Side-chain substitutions in a minibinder against rice Dicer homolog 1

The target was the dsRNA-binding fold domain of endoribonuclease Dicer homolog 1 from Oryza sativa subsp. japonica: AVGLIHFYCSQLPSDRYSILHPEFIMQKYEKPGGSVEYSCKLQLPCNAPFEKLEGPICSSIRLAQQAVCLAACKKLHEMGAFTDTLLPDRGSGEGE

The starting design was a minibinder of 63 residues: SSSKKEIAISIAEEFVELARKIIRKNGGDSEVVRIAMDDAAELMEDVMEVIEEEEKKEAAKSS

Modelled complex:
């Protein structure tokens, strides 16, 4: 999931000297019993369809990053991202 | 304990399902398909690490 988000950001319109990339903000939670949990917040470039997303709490830093990227990939895919086909869009008419 | 393993496995299952959809919509040699496959492998490694850590904790409690 992480690589797909990097790929998506790299495909966003930018000038030749800028490569857009995601930002990950890790949050650490220390529980009274001594256990540690993590969540990851994803920040996308300003010209993306959405600018931020908060991921779920996970048991590791890596999994938290994976989880927020999975959620972002699902949302972007629903919006039509991650297709590289030359096929026509879902039809020509908007009235239907 | 087993809840942490179940959560990790669920994340892997959800990504595999999404990856299948991406692969279906794209040509087999496309850049996005290759990235999706590499991402699936990376996620599986991260999930295995969580499973191993939980099994290690369970073994320590038994000994």
């Amino acid at each position: 999931a992480v690589g797909l988000i990097h790929f998506y950001c790299s495909q966003l319109p930018s000038d030749r000297y800028s490569i857009l990339h995601p930002e990950f903000i890790m949050q650490k939670y220390e529980k009274p019993g001594g256990s540690v949990e993590y969540s990851c917040k994803l920040q996308l470039p300003c010209n993306a369809p959405f600018e931020k997303l908060e991921g779920p709490i996970c048991s590791s830093i890596r999994l938290a990053q994976q989880a927020v990227c999975l959620a972002a990939c699902k949302k972007l895919h629903e919006m039509g991202a991650f297709t590289d086909t030359l096929l026509p869009d879902r039809g020509s008419g908007e009235g239907e | 304990s087993s809840s942490k393993k179940e959560i990790a496995i669920s994340i892997a299952e959800e990504f595999v399902e999404l990856a299948r959809k991406i692969i279906r919509k794209n040509g087999g040699d496309s850049e996005v398909v290759r990235i999706a496959m590499d991402d699936a492998a990376e996620l599986m490694e991260d999930v295995m690490e969580v499973i191993e850590e939980e099994e290690k904790k369970e073994a320590a409690k038994s000994s």

The binder laid two helices across a largely helical site. Helix 1 ran from target Ser59 past Leu63, Leu70, Lys74 and His77 to the loop at Phe82 to Asp84. Helix 2 covered target Phe7, the N-terminal stretch from Ala1 to Leu4, and the polar pair Arg62 and Gln66. All structures and binding changes here were computed, not measured. Each mutant was built on and compared with the best design so far, called the template.

Mutant 1. K25R replaced a helix 1 lysine that only grazed target Thr83. The variant showed essentially unchanged predicted binding and was set aside. The arginine brushed target Thr83, Asp84 and Thr85, probably too lightly to matter.

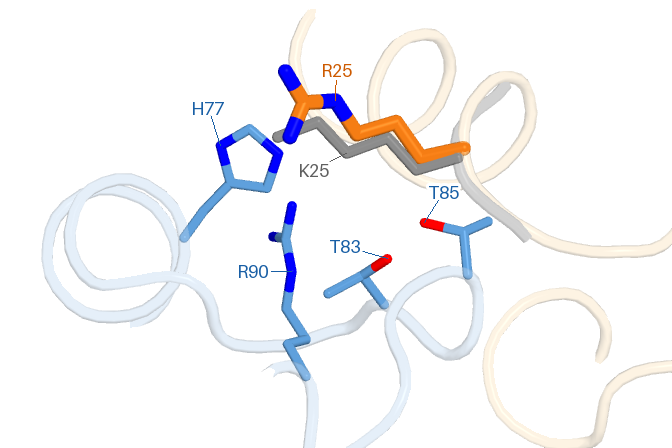
K25R is shown with the old side chain in gray, the new one in orange, and target His77, Thr83, Thr85 and Arg90 in blue. These views use one predicted model apiece and draw its polar contacts as dashes; the text follows the consensus of the predictions, so the two can differ.

Mutant 2. E14D shortened a helix 1 glutamate that lay against target Leu70 and formed a salt bridge with Lys74. When it was modeled, the complex was about as stable as before, and the template was retained. Aspartate kept both partners, which suggested that either acid could reach them.

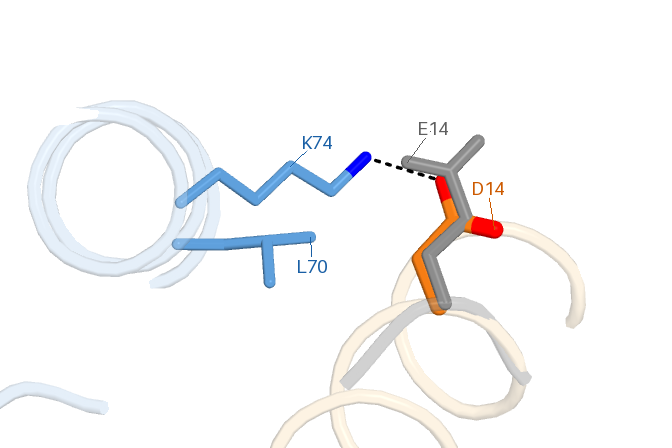
E14D is shown beside target Leu70 and Lys74.

Mutant 3. F15M put a flexible side chain in place of a helix 1 ring that touched target Ala1, Leu4 and Leu70. For this binder, it was predicted to be binding-neutral and was not adopted. Methionine held target Ala1 and Leu70 but not Leu4, which binder Ile22 now reached, perhaps in compensation.

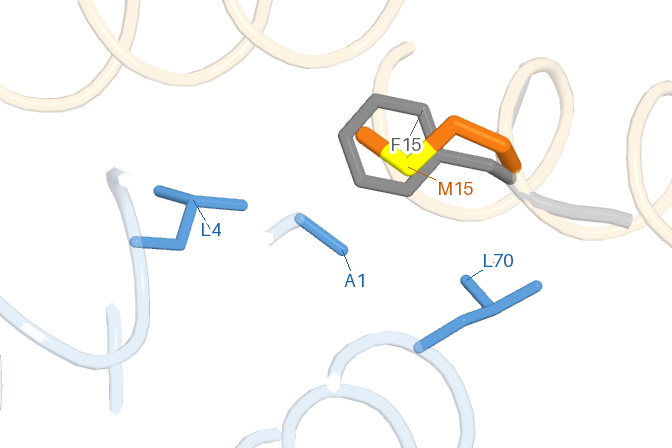
F15M is shown with target Ala1, Leu4 and Leu70.

Mutant 4. L43T replaced a helix 2 leucine that rested on target Gln66. The variant showed slightly improved predicted binding and became the template. Threonine stayed against target Gln66 and formed hydrogen bonds to it and to the backbone of Ala1. A small hydroxyl-bearing residue probably suited this polar spot better than a hydrocarbon did.

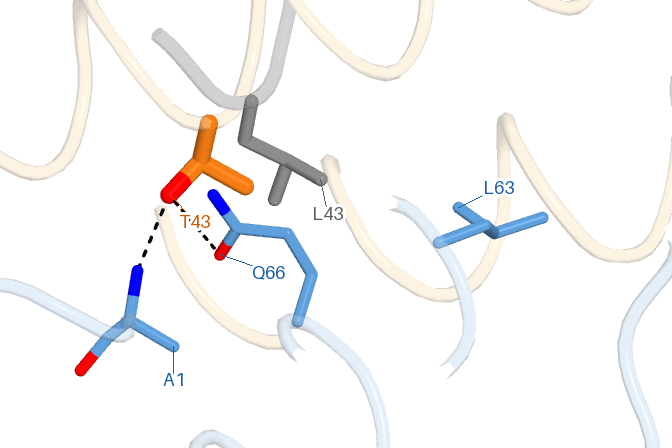
L43T is shown with target Ala1, Leu63 and Gln66.

Mutant 5. D46E lengthened a helix 2 aspartate that formed a salt bridge with target Arg62 and both touched and hydrogen-bonded to Gln66. The modeled complex was largely unaffected in stability, so aspartate stayed. Glutamate kept only the hydrogen bond. A salt bridge gained between binder Lys25 and target Asp89 may have offset the loss.

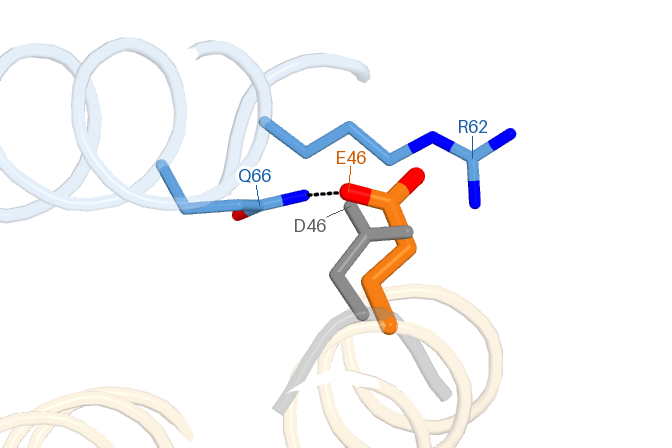
D46E is shown beside target Arg62 and Gln66.

Mutant 6. D39Y replaced a helix 2 aspartate that hydrogen-bonded to the backbone of target Ala1, Gly3 and Leu4. The substitution was predicted to hinder binding severely and was discarded. Tyrosine lay against target Gly3, Leu4 and Phe7 but made none of those bonds. The first turn of a helix exposes backbone NH groups that a carboxylate caps well, and losing such a cap probably cost more than the ring's packing returned.

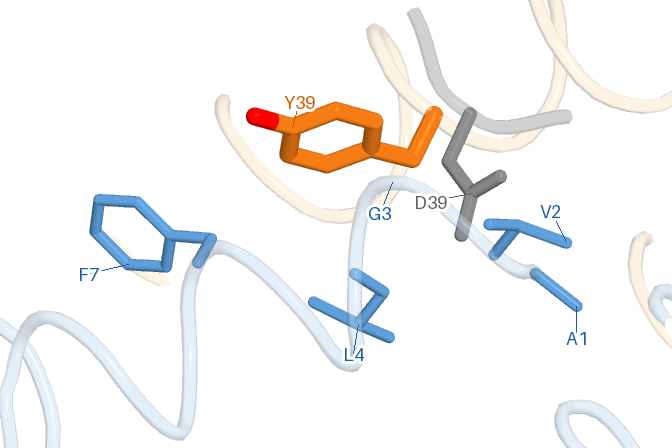
D39Y is shown with target Ala1 to Leu4 and Phe7.

Mutant 7. E14D was repeated on the template carrying Thr43, where the glutamate touched target Leu70 and was salt-bridged to Lys74. The variant again showed about the same predicted binding and was not kept. Aspartate preserved these contacts, so side-chain length seemed unimportant in both backgrounds.

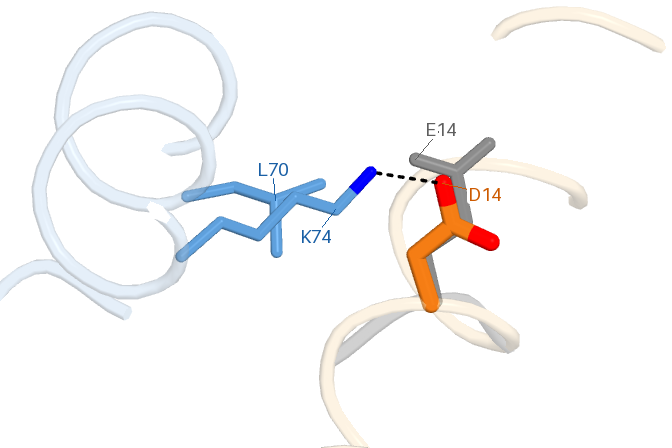
E14D is shown with target Leu70 and Lys74.

Mutant 8. I22N/K25D/E31W/I35L altered both helices. Binder Ile22 had contacted target Phe82, Lys25 had grazed target His77, and Glu31 and Ile35 had met target Phe7, with Ile35 also on target Leu4. When the set was modeled, the complex was greatly destabilized, and the template stood. No reliable binding geometry emerged, so new contacts could not be assigned. Putting polar asparagine against target Phe82 was one plausible cause, but no single substitution could be blamed.

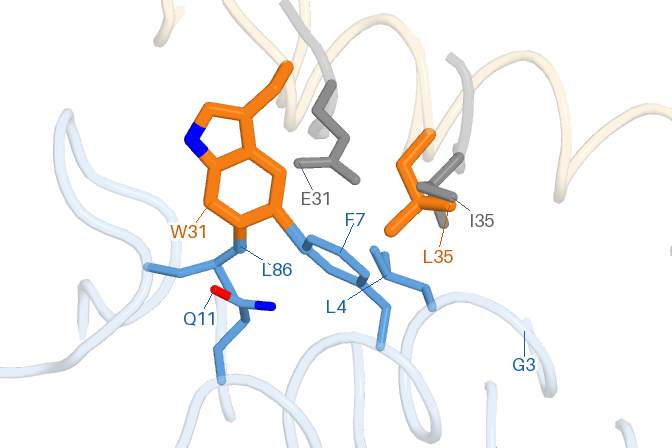
I35L and E31W are shown with target Gly3, Leu4, Phe7, Gln11 and Leu86.

Mutant 9. K4M/I7R/K25R/E31R replaced binder Lys4, which touched target Ser59; Ile7, which had no lasting contact; Lys25, which grazed target His77; and Glu31, which lay on target Phe7. The combination was predicted to help binding and became the template. Binder Met4 covered target Cys58 and Ser59, and Arg7 hydrogen-bonded to the backbone of target Ile57. Binder Arg25 met target Thr83 and formed a salt bridge with target Asp89, while Arg31 stayed on target Phe7. Fuller engagement of the target loops at both ends of helix 1 was a likely reason. The credit could not be divided, although K25R alone had been neutral earlier.

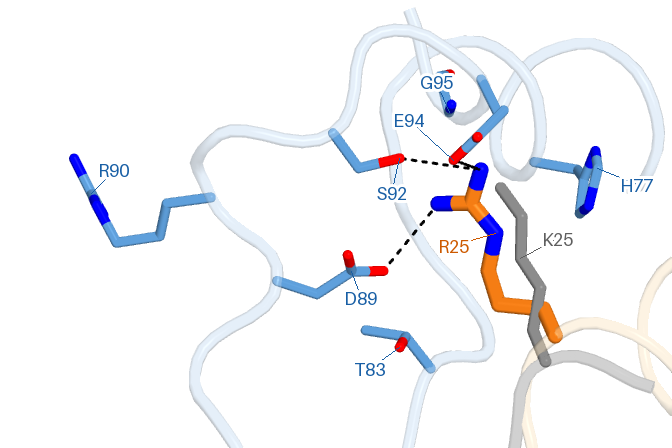
K25R is shown with target residues including His77, Thr83, Asp89 and Arg90.

Mutant 10. M4Q exchanged the methionine on target Cys58 and Ser59 for a polar residue of similar length. The variant showed reduced predicted binding and was dropped. Glutamine hydrogen-bonded to target Ser59 but left Cys58, and binder Arg7 lost its bond to target Ile57. Nonpolar packing here appeared to be worth more than hydrogen bonds that water could also supply.

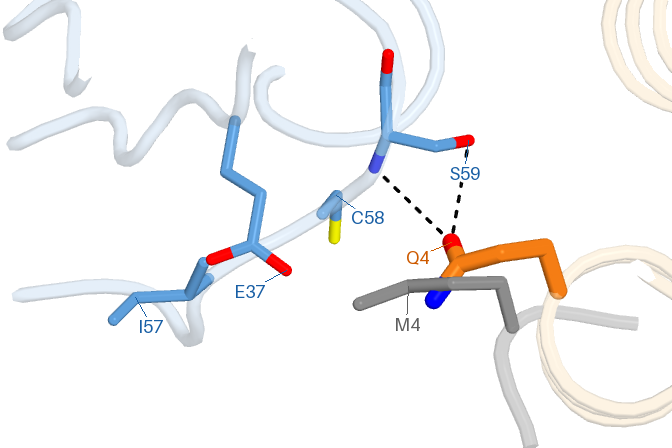
M4Q is shown with target Glu37, Ile57, Cys58 and Ser59.

Mutant 11. M4H/I35V/V47Y/E54L replaced binder Met4, on target Cys58 and Ser59; Ile35, on target Phe7; and Val47 and Glu54, which skimmed target Leu63 and Ser59, respectively. When the set was modeled, the complex was strongly destabilized, and nothing was carried forward. Binder His4 kept only target Ser59, Val35 touched target Leu4 and Phe7, and binder Tyr47 and Leu54 found no stable partner. Binder Ile11 also left target Leu63. Losing target Cys58 echoed M4Q, but the individual effects could not be separated.

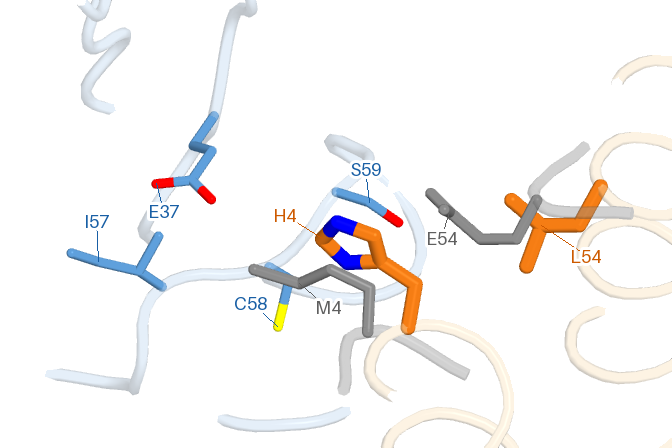
M4H and E54L are shown with target Glu37, Ile57, Cys58 and Ser59.

Mutant 12. I35H replaced the helix 2 isoleucine lying on target Phe7. For this binder, it was predicted to hinder binding, and isoleucine was retained. Histidine still touched target Phe7, but distant contacts shifted, with binder Met4 leaving target Cys58 and Ser59 for Leu63. The more polar ring may have fitted the hydrophobic patch poorly and changed how the binder sat.

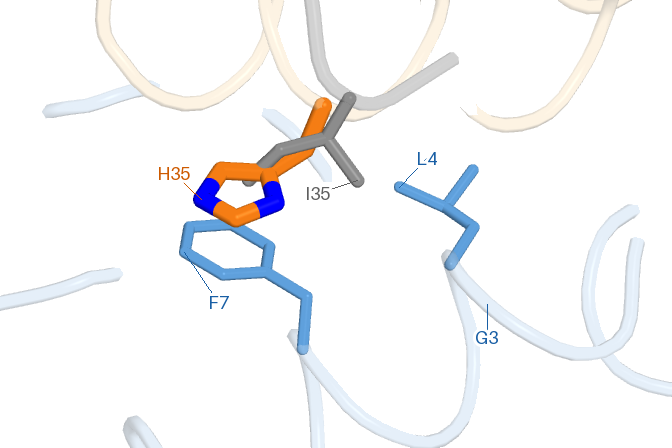
I35H is shown with target Gly3, Leu4 and Phe7.

Mutant 13. F15M was repeated on the current template, where the phenylalanine still touched target Ala1, Leu4 and Leu70. This time the variant showed improved predicted binding and became the template. Methionine made the same contacts as in mutant 3, so these did not explain the difference. However, binder Arg25, a lysine in that earlier mutant, now lay against target His77 and hydrogen-bonded to its backbone. The benefit may therefore have depended on the intervening substitutions.

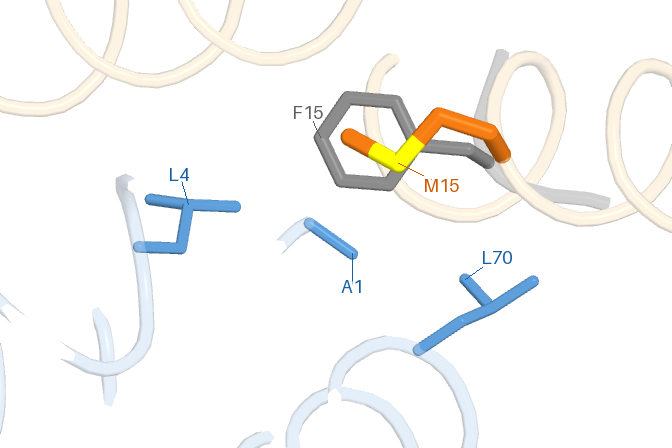
F15M is shown beside target Ala1, Leu4 and Leu70.

Mutant 14. S2P replaced a serine at the start of helix 1 that had no persistent target contact. When it was modeled, the stability of the complex was essentially unaffected, and serine stayed. Proline likewise found no steady partner, and was probably tolerated because it disturbs the first turn of a helix very little.

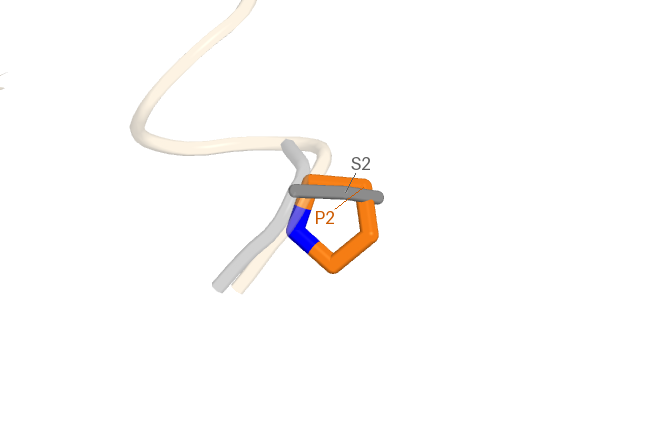
S2P is shown with no target residue near enough to be drawn.

Mutant 15. E49W replaced a helix 2 glutamate in marginal contact with target Arg62. The substitution was predicted to help binding and was adopted. Tryptophan settled against target Ser60, where its broad ring probably buried additional surface at the edge of the site.

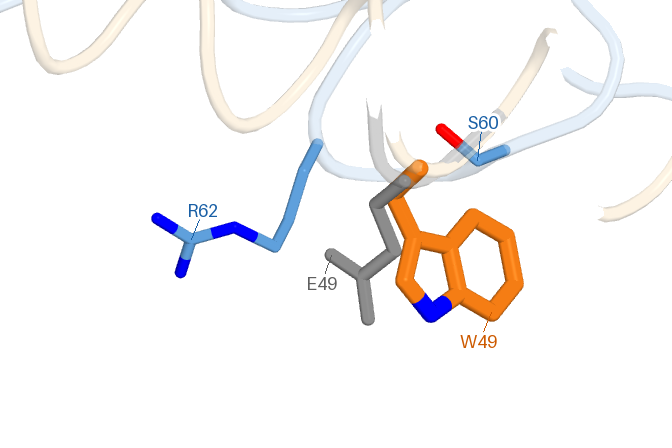
E49W is shown beside target Ser60 and Arg62.

The best design overall was mutant 15, which carried K4M/I7R/F15M/K25R/E31R/L43T/E49W and was predicted to bind far better than the starting design: SSSMKERAISIAEEMVELARKIIRRNGGDSRVVRIAMDDAAETMEDVMWVIEEEEKKEAAKSS

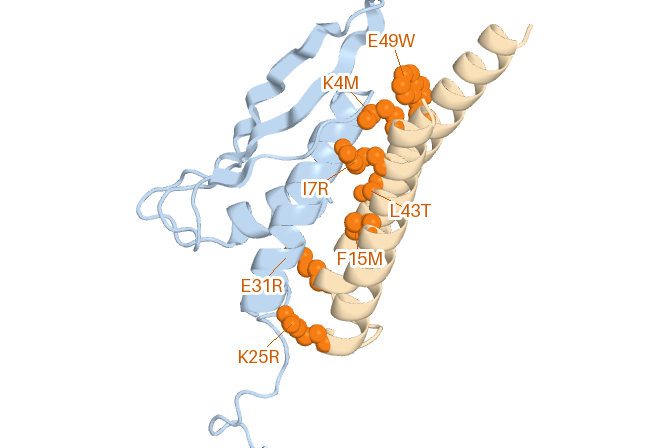
The final complex is shown with the target in pale blue, the binder in pale orange, and side chains that differ from the start as orange spheres.

For this target, the predictions favor a hydrophobic center bordered by polar groups that reach the target backbone. In the final model, binder Ile11, Met15 and Leu18 covered the target helix from Leu63 to His77, binder Ile22 and Val32 met target Phe82, and binder Ile35 and Ala36 met target Phe7 and Leu4. Beside this center, the predictions favor aspartate at binder position 39 to cap the target's N-terminal helix and, slightly, threonine at 43. Either acid served at 14 and 46, facing target Lys74 and the Arg62 and Gln66 pair, respectively.

At the edges, the predictions favor methionine at binder position 4 and tryptophan at 49. Arginines at 7 and 25 bonded to the target backbone, although they, like Arg31, were favored only as part of a set. The changes to avoid are an aromatic ring in place of binder Asp39 and polar replacements for Met4 or Ile35. Methionine at 15 was favored only on the later template, so its predicted advantage should not be assumed in other backgrounds.